Researcher: A lysine at the start of a helix, just past a loop bearing two aspartates, is the landmark of this site. The target is a putative transcriptional regulator, and the binder is a 126-residue nanobody, numbered sequentially along its chain.

Target: MENREENLVKKTCRELGITQKELAKKIGVPNGTVNRWASTDDIPKMTVLALKLLMENRELKTGIEYITKGFSIFSKHQQKATV

Starting nanobody: QVQLQESGGGLVQAGGSLRLSCAASERTFDITAMGWFRQGPGKEREFAAAIFWRSGSTYYADSVKGRFTISRDNDKNTVYLQMNSLKPDDTAVYYCAAAEGVTEGEIGETVGYDYWGQGTQVTVSS

The predicted pose of the binder on its target:
Amino acid sequence: MENREENLVKKTCRELGITQKELAKKIGVPNGTVNRWASTDDIPKMTVLALKLLMENRELKTGIEYITKGFSIFSKHQQKATV
Amino acid sequence: QVQLQESGGGLVQAGGSLRLSCAASERTFDITAMGWFRQGPGKEREFAAAIFWRSGSTYYADSVKGRFTISRDNDKNTVYLQMNSLKPDDTAVYYCAAAEGVTEGEIGETVGYDYWGQGTQVTVSS
């Protein structure tokens, strides 16, 4: 069950591990704009889409890291079995 | 996918009160505002009221200010429209709407909203 009181900008910053200043730089808007979005739900539609895509991209990158780690472990065990 | 379901419509005498409810089938963090629009006989759909979900800031059409109150229940993903001092001119189909991002300047416009309910009929007799 999702936290219903957390603003989308604050959620995005938390999940990405970045500050609001870093988010502003990442999406190319002034810091004051991101700060205003974080204190309100007065957020443009394009911004909501961008934040969703940023979080989805991070989720996908994390998944790739787990797969890569799994392949490394598998390759290590396979190598031992053949030697 | 978010689905909106309105309830609470019906027939009421002029001067009476009615409370509409709109429940979202699933709540996502992406919904930033919810509102009510209405379409009277032979008229275009028009804004009635809206609320920004987290801030709780409310907005009303001039025709309903002081008579209608929009509110939310965070625990139930539900918005309410309390309609007092109803007039025959309030007769309309009332539609609940939700937005994944909308600005203050757009909150009264239909294009700002991504999800719509099927509508509930409100009829105010004189």
């Amino acid at each position: 069950m999702e936290n219903r009181e957390e603003n989308l900008v604050k959620k995005t910053c938390r999940e990405l591990g970045i500050t609001q200043k870093e988010l502003a730089k990442k999406i190319g808007v002034p810091n004051g704009t991101v700060n205003r979005w974080a204190s309100t739900d007065d957020i443009p539609k394009m911004t909501v889409l961008a934040l969703k895509l940023l979080m989805e991209n991070r989720e996908l990158k994390t998944g790739i890291e787990y797969i890569t780690k799994g392949f490394s472990i598998f390759s290590k065990h396979q190598q031992k079995a053949t030697v | 996918q978010v689905q909106l379901q309105e309830s609470g419509g019906g027939l009421v005498q002029a001067g009476g009160s009615l409370r509409l409810s709109c429940a979202a089938s699933e709540r996502t963090f992406d919904i930033t505002a919810m509102g009510w629009f209405r379409q009277g006989p032979g008229k275009e759909r028009e804004f009635a009221a809206a609320i920004f979900w987290r801030s709780g800031s409310t907005y009303y059409a001039d025709s309903v200010k002081g008579r209608f109150t929009i509110s939310r229940d965070n625990d139930k993903n539900t918005v309410y429209l309390q309609m007092n001092s109803l007039k025959p001119d309030d007769t309309a189909v009332y539609y609940c709407a939700a937005a994944e991002g909308v600005t203050e300047g757009e909150i009264g416009e239909t294009v700002g909203y991504d999800y719509w309910g099927q509508g509930t009929q409100v009829t105010v007799s004189s």

Modeller: All structures and outcomes here are computed, with no experiment to confirm them. Each mutant is compared with the reference, the best design so far. The starting nanobody has no reliable placement on the target, so its contacts are unknown.

Researcher: Is p.Val102Ile, in the binder's CDR3, a gain-of-affinity substitution?

Modeller: No, predicted affinity is about unchanged. Isoleucine adds one carbon to an already branched, hydrophobic side chain, and the placement stays uncertain. We keep the starting reference.

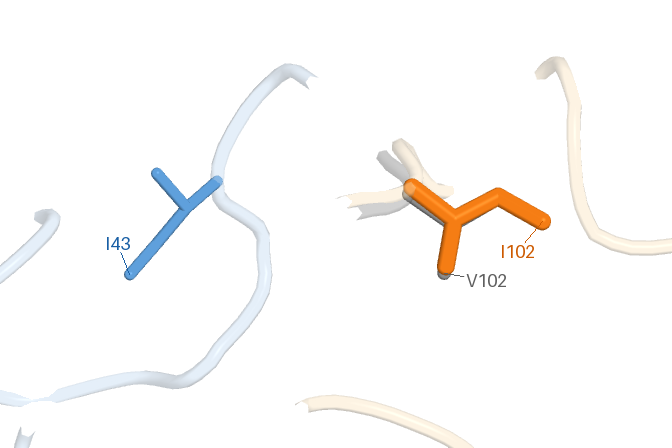
Close-up of p.Val102Ile with target Ile43, showing the old side chain in gray, the new one in orange and the target in blue. Dashes in these pictures mark polar contacts in a single prediction; the text follows the consensus of the predictions, so the two can differ.

Researcher: So if I introduce p.Ala99Asp, also in CDR3, does binding go down?

Modeller: Yes, predicted binding drops. A charge near the base of the loop may be harder to accommodate than a methyl group, though no dependable contacts support that guess.

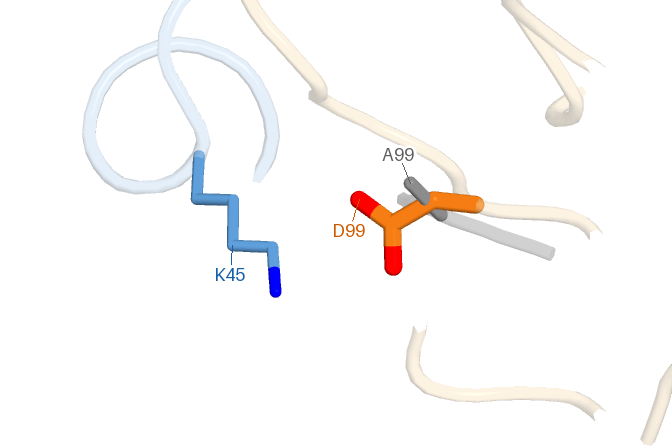
The p.Ala99Asp substitution with target Lys45.

Researcher: Before I put p.Phe29Asp/p.Gly101Arg on the order sheet, does it hurt binding?

Modeller: Yes, modelled binding suffers. CDR1 trades an aromatic ring for an acid, and CDR3 trades a flexible glycine for a long, basic side chain. Either could be responsible.

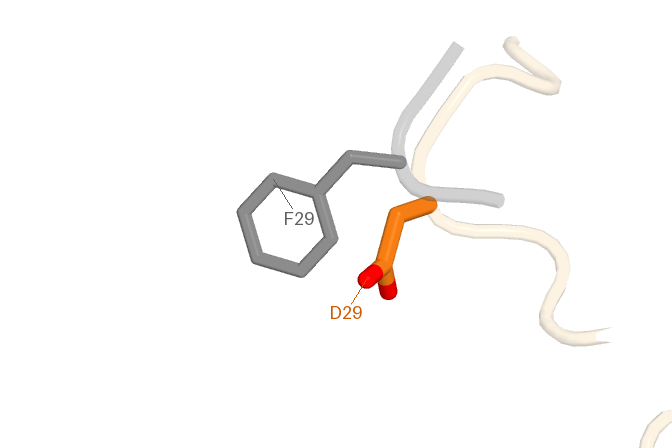
The p.Phe29Asp substitution, with the old binder laid onto the new pose and no target residue near enough to draw.

Researcher: Does p.Phe29Leu/p.Val102Phe confer improved recognition of the target?

Modeller: No, predicted recognition worsens. Both positions stay hydrophobic, but CDR1 loses a ring and CDR3 gains one. Shape may matter, although the pose is too uncertain to show how.

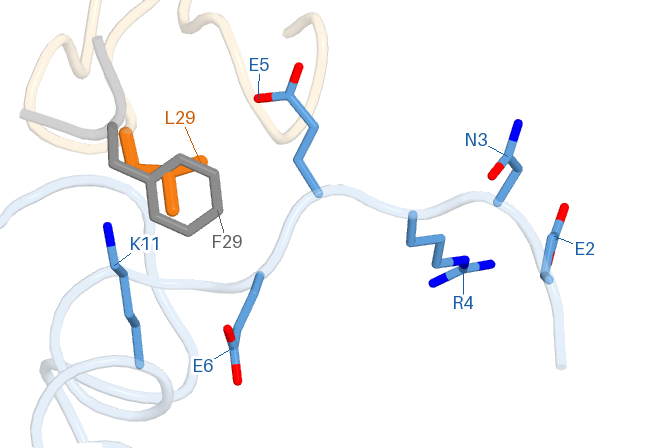
The p.Phe29Leu substitution with target Glu2 through Glu6 and Lys11.

Researcher: Does p.Phe29Tyr/p.Thr103Tyr bring a gain in affinity?

Modeller: No, it reduces computed affinity. CDR1 gains only a hydroxyl, while CDR3 gains a whole ring. They change together, so neither can be blamed individually.

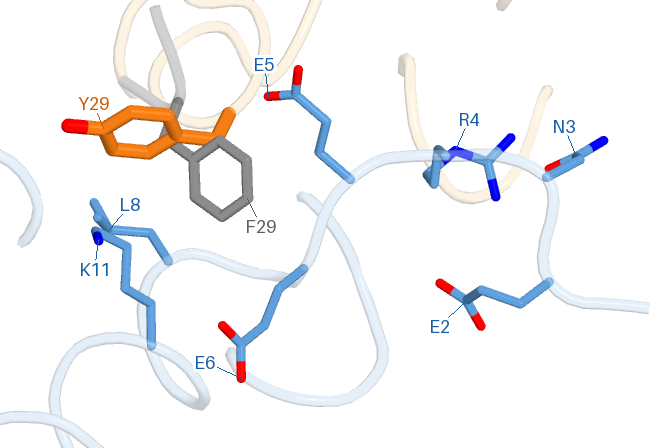
The p.Phe29Tyr substitution with target Glu2 through Glu6, Leu8 and Lys11.

Researcher: If I introduce p.Val102Ile/p.Thr103Ile in CDR3, does binding go down?

Modeller: Yes, it is predicted to fall. Since p.Val102Ile alone is about neutral, suspicion falls on p.Thr103Ile or the combination. Threonine's small size or hydroxyl may suit that position.

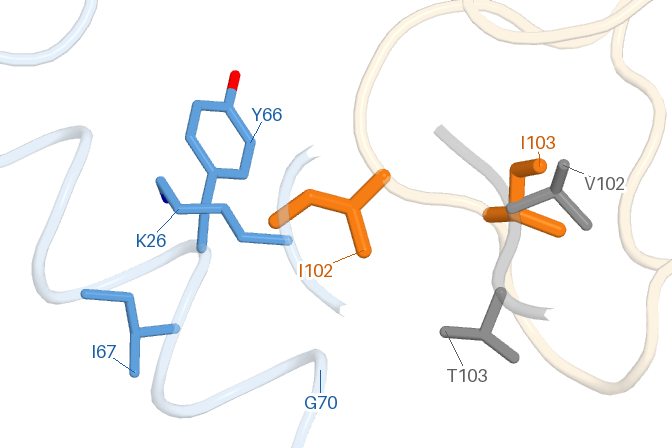
The p.Val102Ile/p.Thr103Ile pair with target Lys26, Tyr66, Ile67 and Gly70, the old binder laid onto the new pose.

Researcher: Before I order p.Asp30Ile, in CDR1, does it hurt binding?

Modeller: No, it's essentially neutral in the prediction. The acid seems dispensable in this background, but a hydrophobic replacement doesn't settle the pose. The reference stays.

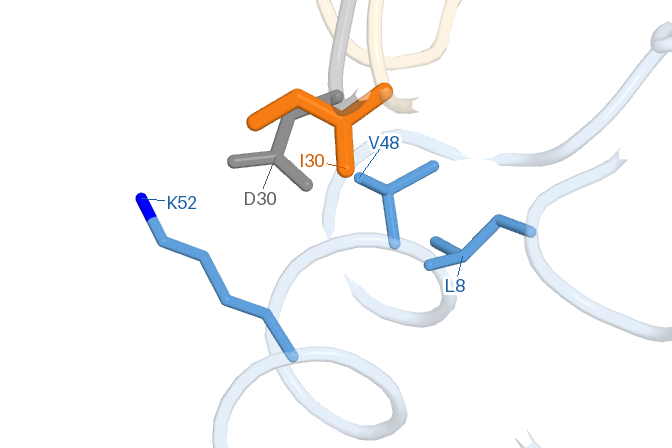
The p.Asp30Ile substitution with target Leu8, Val48 and Lys52.

Researcher: Does p.Ser55Arg/p.Gly101Phe improve recognition?

Modeller: No, modelled recognition declines. Two small residues, in CDR2 and CDR3, become large ones. Crowding or reduced loop flexibility is plausible, but I have no trustworthy contacts to check.

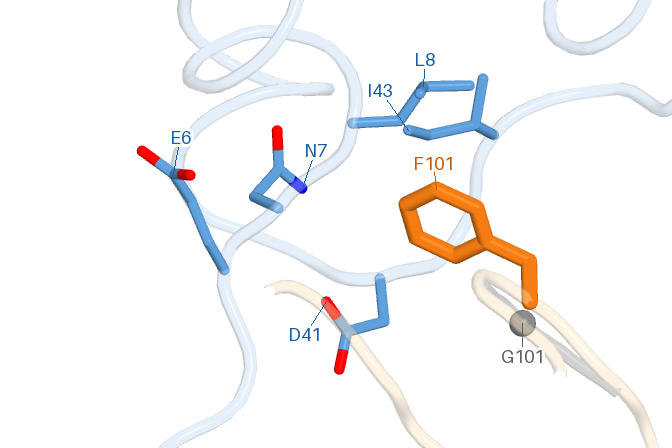
The p.Gly101Phe substitution with target Glu6, Asn7, Leu8, Asp41 and Ile43, the old binder laid onto the new pose.

Researcher: Is p.Phe52Met, in the binder's CDR2, a gain-of-affinity substitution?

Modeller: No, expected affinity falls. Methionine is hydrophobic too, but flexible, so this single change suggests that a flat, rigid ring is useful here. The placement remains unresolved.

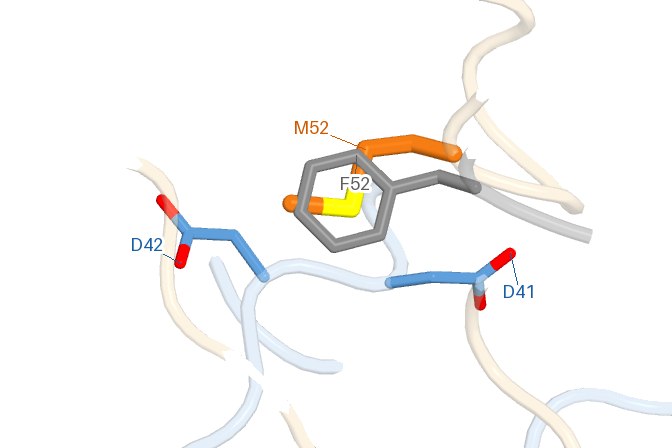
The p.Phe52Met substitution with target Asp41 and Asp42.

Researcher: And if I introduce p.Thr32Tyr in CDR1, does binding go down?

Modeller: Yes, computed binding weakens. Tyrosine may need more room than this position offers, though the uncertain pose can't establish a clash.

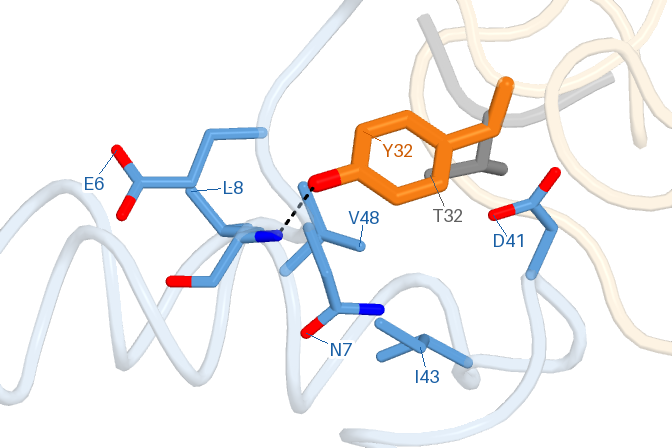
The p.Thr32Tyr substitution with target Glu6, Asn7, Leu8, Asp41, Ile43 and Val48.

Researcher: Before p.Glu100Asp/p.Gly112Ala goes on the order sheet, does it hurt binding?

Modeller: Yes, predicted binding suffers. Both CDR3 changes are conservative, yet one shortens an acid's reach and the other restricts the backbone. I can't separate their effects.

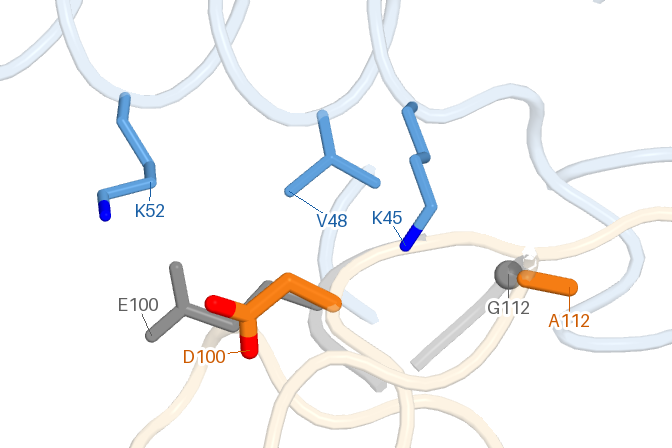
The p.Glu100Asp/p.Gly112Ala pair with target Lys45, Val48 and Lys52.

Researcher: Does p.Gly101Lys/p.Asp114Pro confer better recognition?

Modeller: No, recognition is predicted to worsen. CDR3 becomes more positive and probably stiffer. Arginine, phenylalanine and lysine at binder position 101 all appear in poorer mutants, which hints that glycine suits it, but each comes with another substitution.

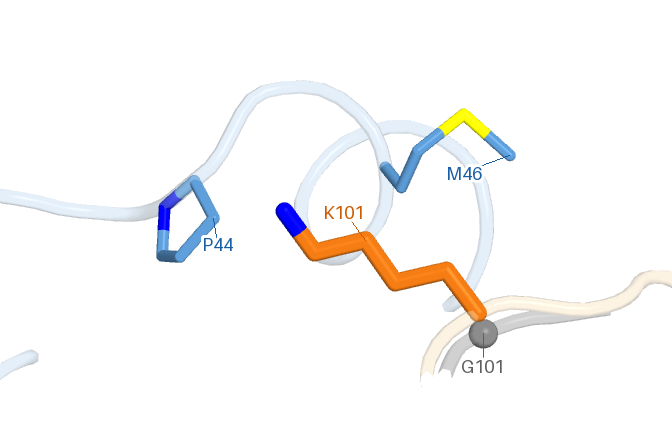
The p.Gly101Lys substitution with target Pro44 and Met46, the old binder laid onto the new pose.

Researcher: Does p.Glu104Tyr/p.Asp114Gly raise affinity?

Modeller: No, it lowers modelled affinity. CDR3 loses two acids. Both mutants lacking binder Asp114 fare worse, so its charge may be useful, although neither isolates it.

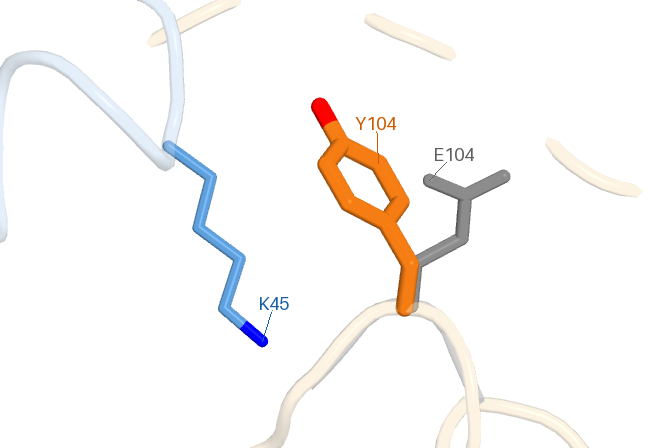
The p.Glu104Tyr substitution with target Lys45, the old binder laid onto the new pose.

Researcher: If I introduce p.Phe29Tyr/p.Phe52Tyr, in CDR1 and CDR2, does binding go down?

Modeller: No, predicted binding goes up, and this mutant becomes the reference. There is now a credible pose. Binder Tyr29 lies against target Leu8 and Lys11, and binder Tyr52 rests on target Asp41 and Asp42.

Tyrosine keeps the ring and adds a polar tip, which plausibly suits surfaces that mix hydrocarbon with charge. It also fits the poorer result with methionine at binder position 52. However, p.Phe29Tyr fares worse when paired with p.Thr103Tyr, and neither of the present substitutions appears alone, so the credit belongs to the pair.

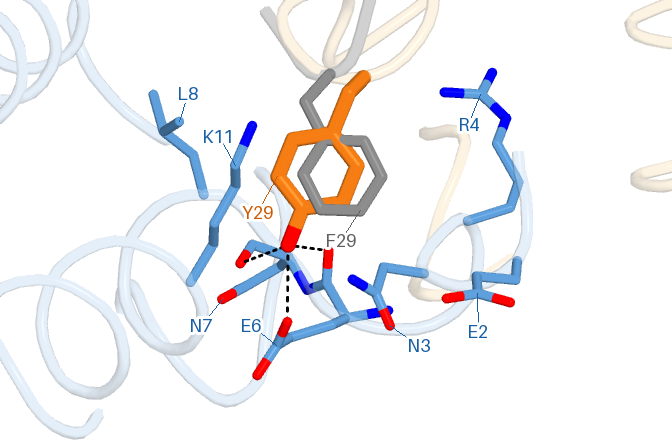
The p.Phe29Tyr substitution with target Glu2, Asn3, Arg4, Glu6, Asn7, Leu8 and Lys11.

Researcher: Before I add p.Arg54His, in CDR2, to the order sheet, what does the arginine touch, and does replacing it hurt binding?

Modeller: Binder Arg54 contacts target Glu5 and Asn7, forms a salt bridge with Glu5, and hydrogen-bonds through its backbone to target Asp41. Replacing it actually helps predicted binding, so His54 joins both tyrosines in the reference.

The histidine sits against target Glu5, Glu6, Asn7 and Asp41. It keeps the bond to Asp41 and adds one to the backbone of Glu6. Next door, binder Ser55 now touches target Thr40 and hydrogen-bonds to its backbone. The compact ring probably lets CDR2 fit more snugly, outweighing the loss of the salt bridge.

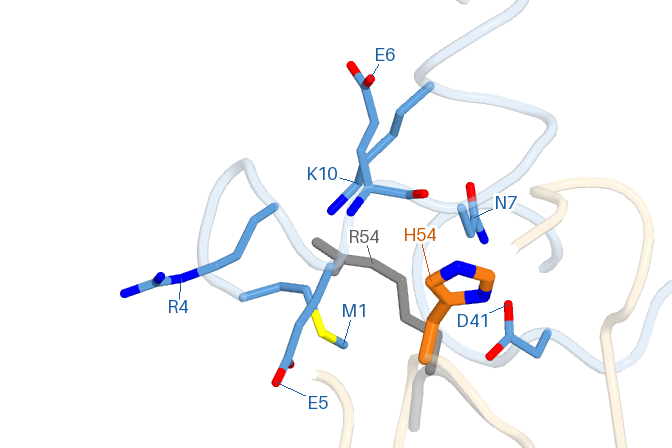
The p.Arg54His substitution with target Met1, Arg4 through Asn7, Lys10 and Asp41.

Researcher: What do the old residues touch in p.Asp30Trp/p.Ser55Gly, and does that pair confer improved recognition?

Modeller: Binder Asp30, in CDR1, contacts target Lys52 and forms a salt bridge with it. Binder Ser55, in CDR2, has those Thr40 contacts and a hydrogen bond from its own backbone to target Asp41. With both replaced, predicted recognition improves greatly, and this becomes the reference.

Binder Trp30 spreads across target Leu8, Thr12, Val48, Leu51, Lys52 and Met55, a largely hydrophobic patch on the helices. Binder Gly55 gives up Thr40, but its backbone bonds to both Arg4 and Asp41 of the target.

The pose also shifts. Binder Tyr29 gains a hydrogen bond to target Thr12, and binder Ser57 gains one to target Asp41. Binder His54 loses its contacts with Glu6 and its bond to Asp41, and instead bonds backbone to backbone with target Glu5.

Covering that patch with a broad indole is probably worth more than the salt bridge, and glycine may let CDR2 approach closely. The neutral p.Asp30Ile suggests that hydrophobicity alone isn't enough, though it comes from a different background. Neither substitution is isolated here, so they share the credit.

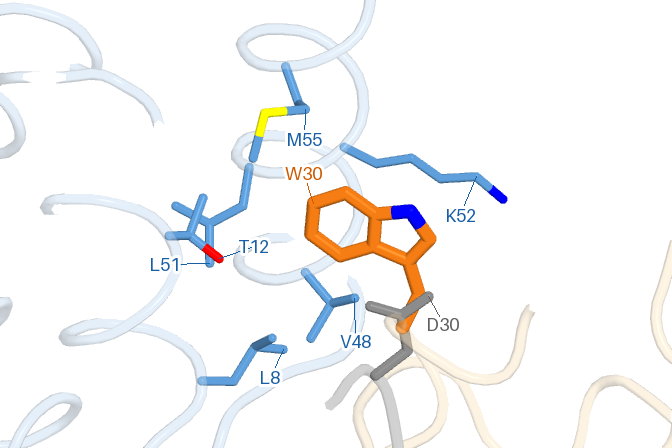
The p.Asp30Trp substitution with target Leu8, Thr12, Val48, Leu51, Lys52 and Met55.

Researcher: Which design is best overall?

Modeller: That last one, p.Phe29Tyr/p.Asp30Trp/p.Phe52Tyr/p.Arg54His/p.Ser55Gly. Its predicted binding is far better than the starting nanobody's, although confidence in the interface is only moderate.

Final nanobody: QVQLQESGGGLVQAGGSLRLSCAASERTYWITAMGWFRQGPGKEREFAAAIYWHGGSTYYADSVKGRFTISRDNDKNTVYLQMNSLKPDDTAVYYCAAAEGVTEGEIGETVGYDYWGQGTQVTVSS

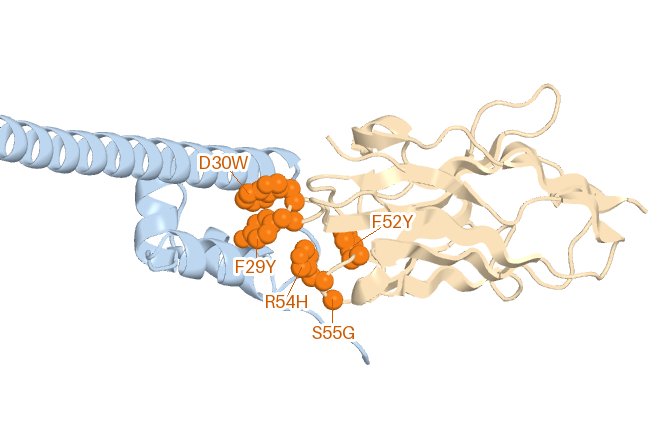
The whole final complex, with the target pale blue, the binder pale orange and side chains that differ from the start as orange spheres.

Researcher: So what does this target want from a binder?

Modeller: The predictions favor aromatic CDR1 residues against the helices: Trp30 over the hydrophobic patch, and Tyr29 along target Leu8, Lys11 and Glu15, bonded to Thr12.

In CDR2 they favor Tyr52 against the target's two aspartates, a compact His54 and a minimal Gly55. Hydrogen bonds tie down the target's loops, with binder Trp53, His54 and framework Asn74 reaching Glu5, binder Gly55 and Ser57 reaching Asp41, and framework Arg72 reaching the backbone of Asn3.

In CDR3 they favor the original sequence. The backbones of binder Glu100, Gly101 and Gly112 bond to the landmark, target Lys45. Binder Asp114 forms a salt bridge with that lysine, and Glu100 forms one with target Lys52. Binder Val102 pairs its backbone with target Ile43, and Thr103 rests on target Pro44. Binder Glu104 bonds through its backbone to target Asp42, though their like charges sit close.

The predictions discourage losing the rings at binder positions 29 and 52, adding bulk at 32, 101 or 103, placing an acid at 99, and shortening or removing the CDR3 acids. Those warnings are tentative, because they come from uncertain poses and often from paired substitutions. Nor do the predictions favor preserving every salt bridge, since two give way here to what looks like a closer fit.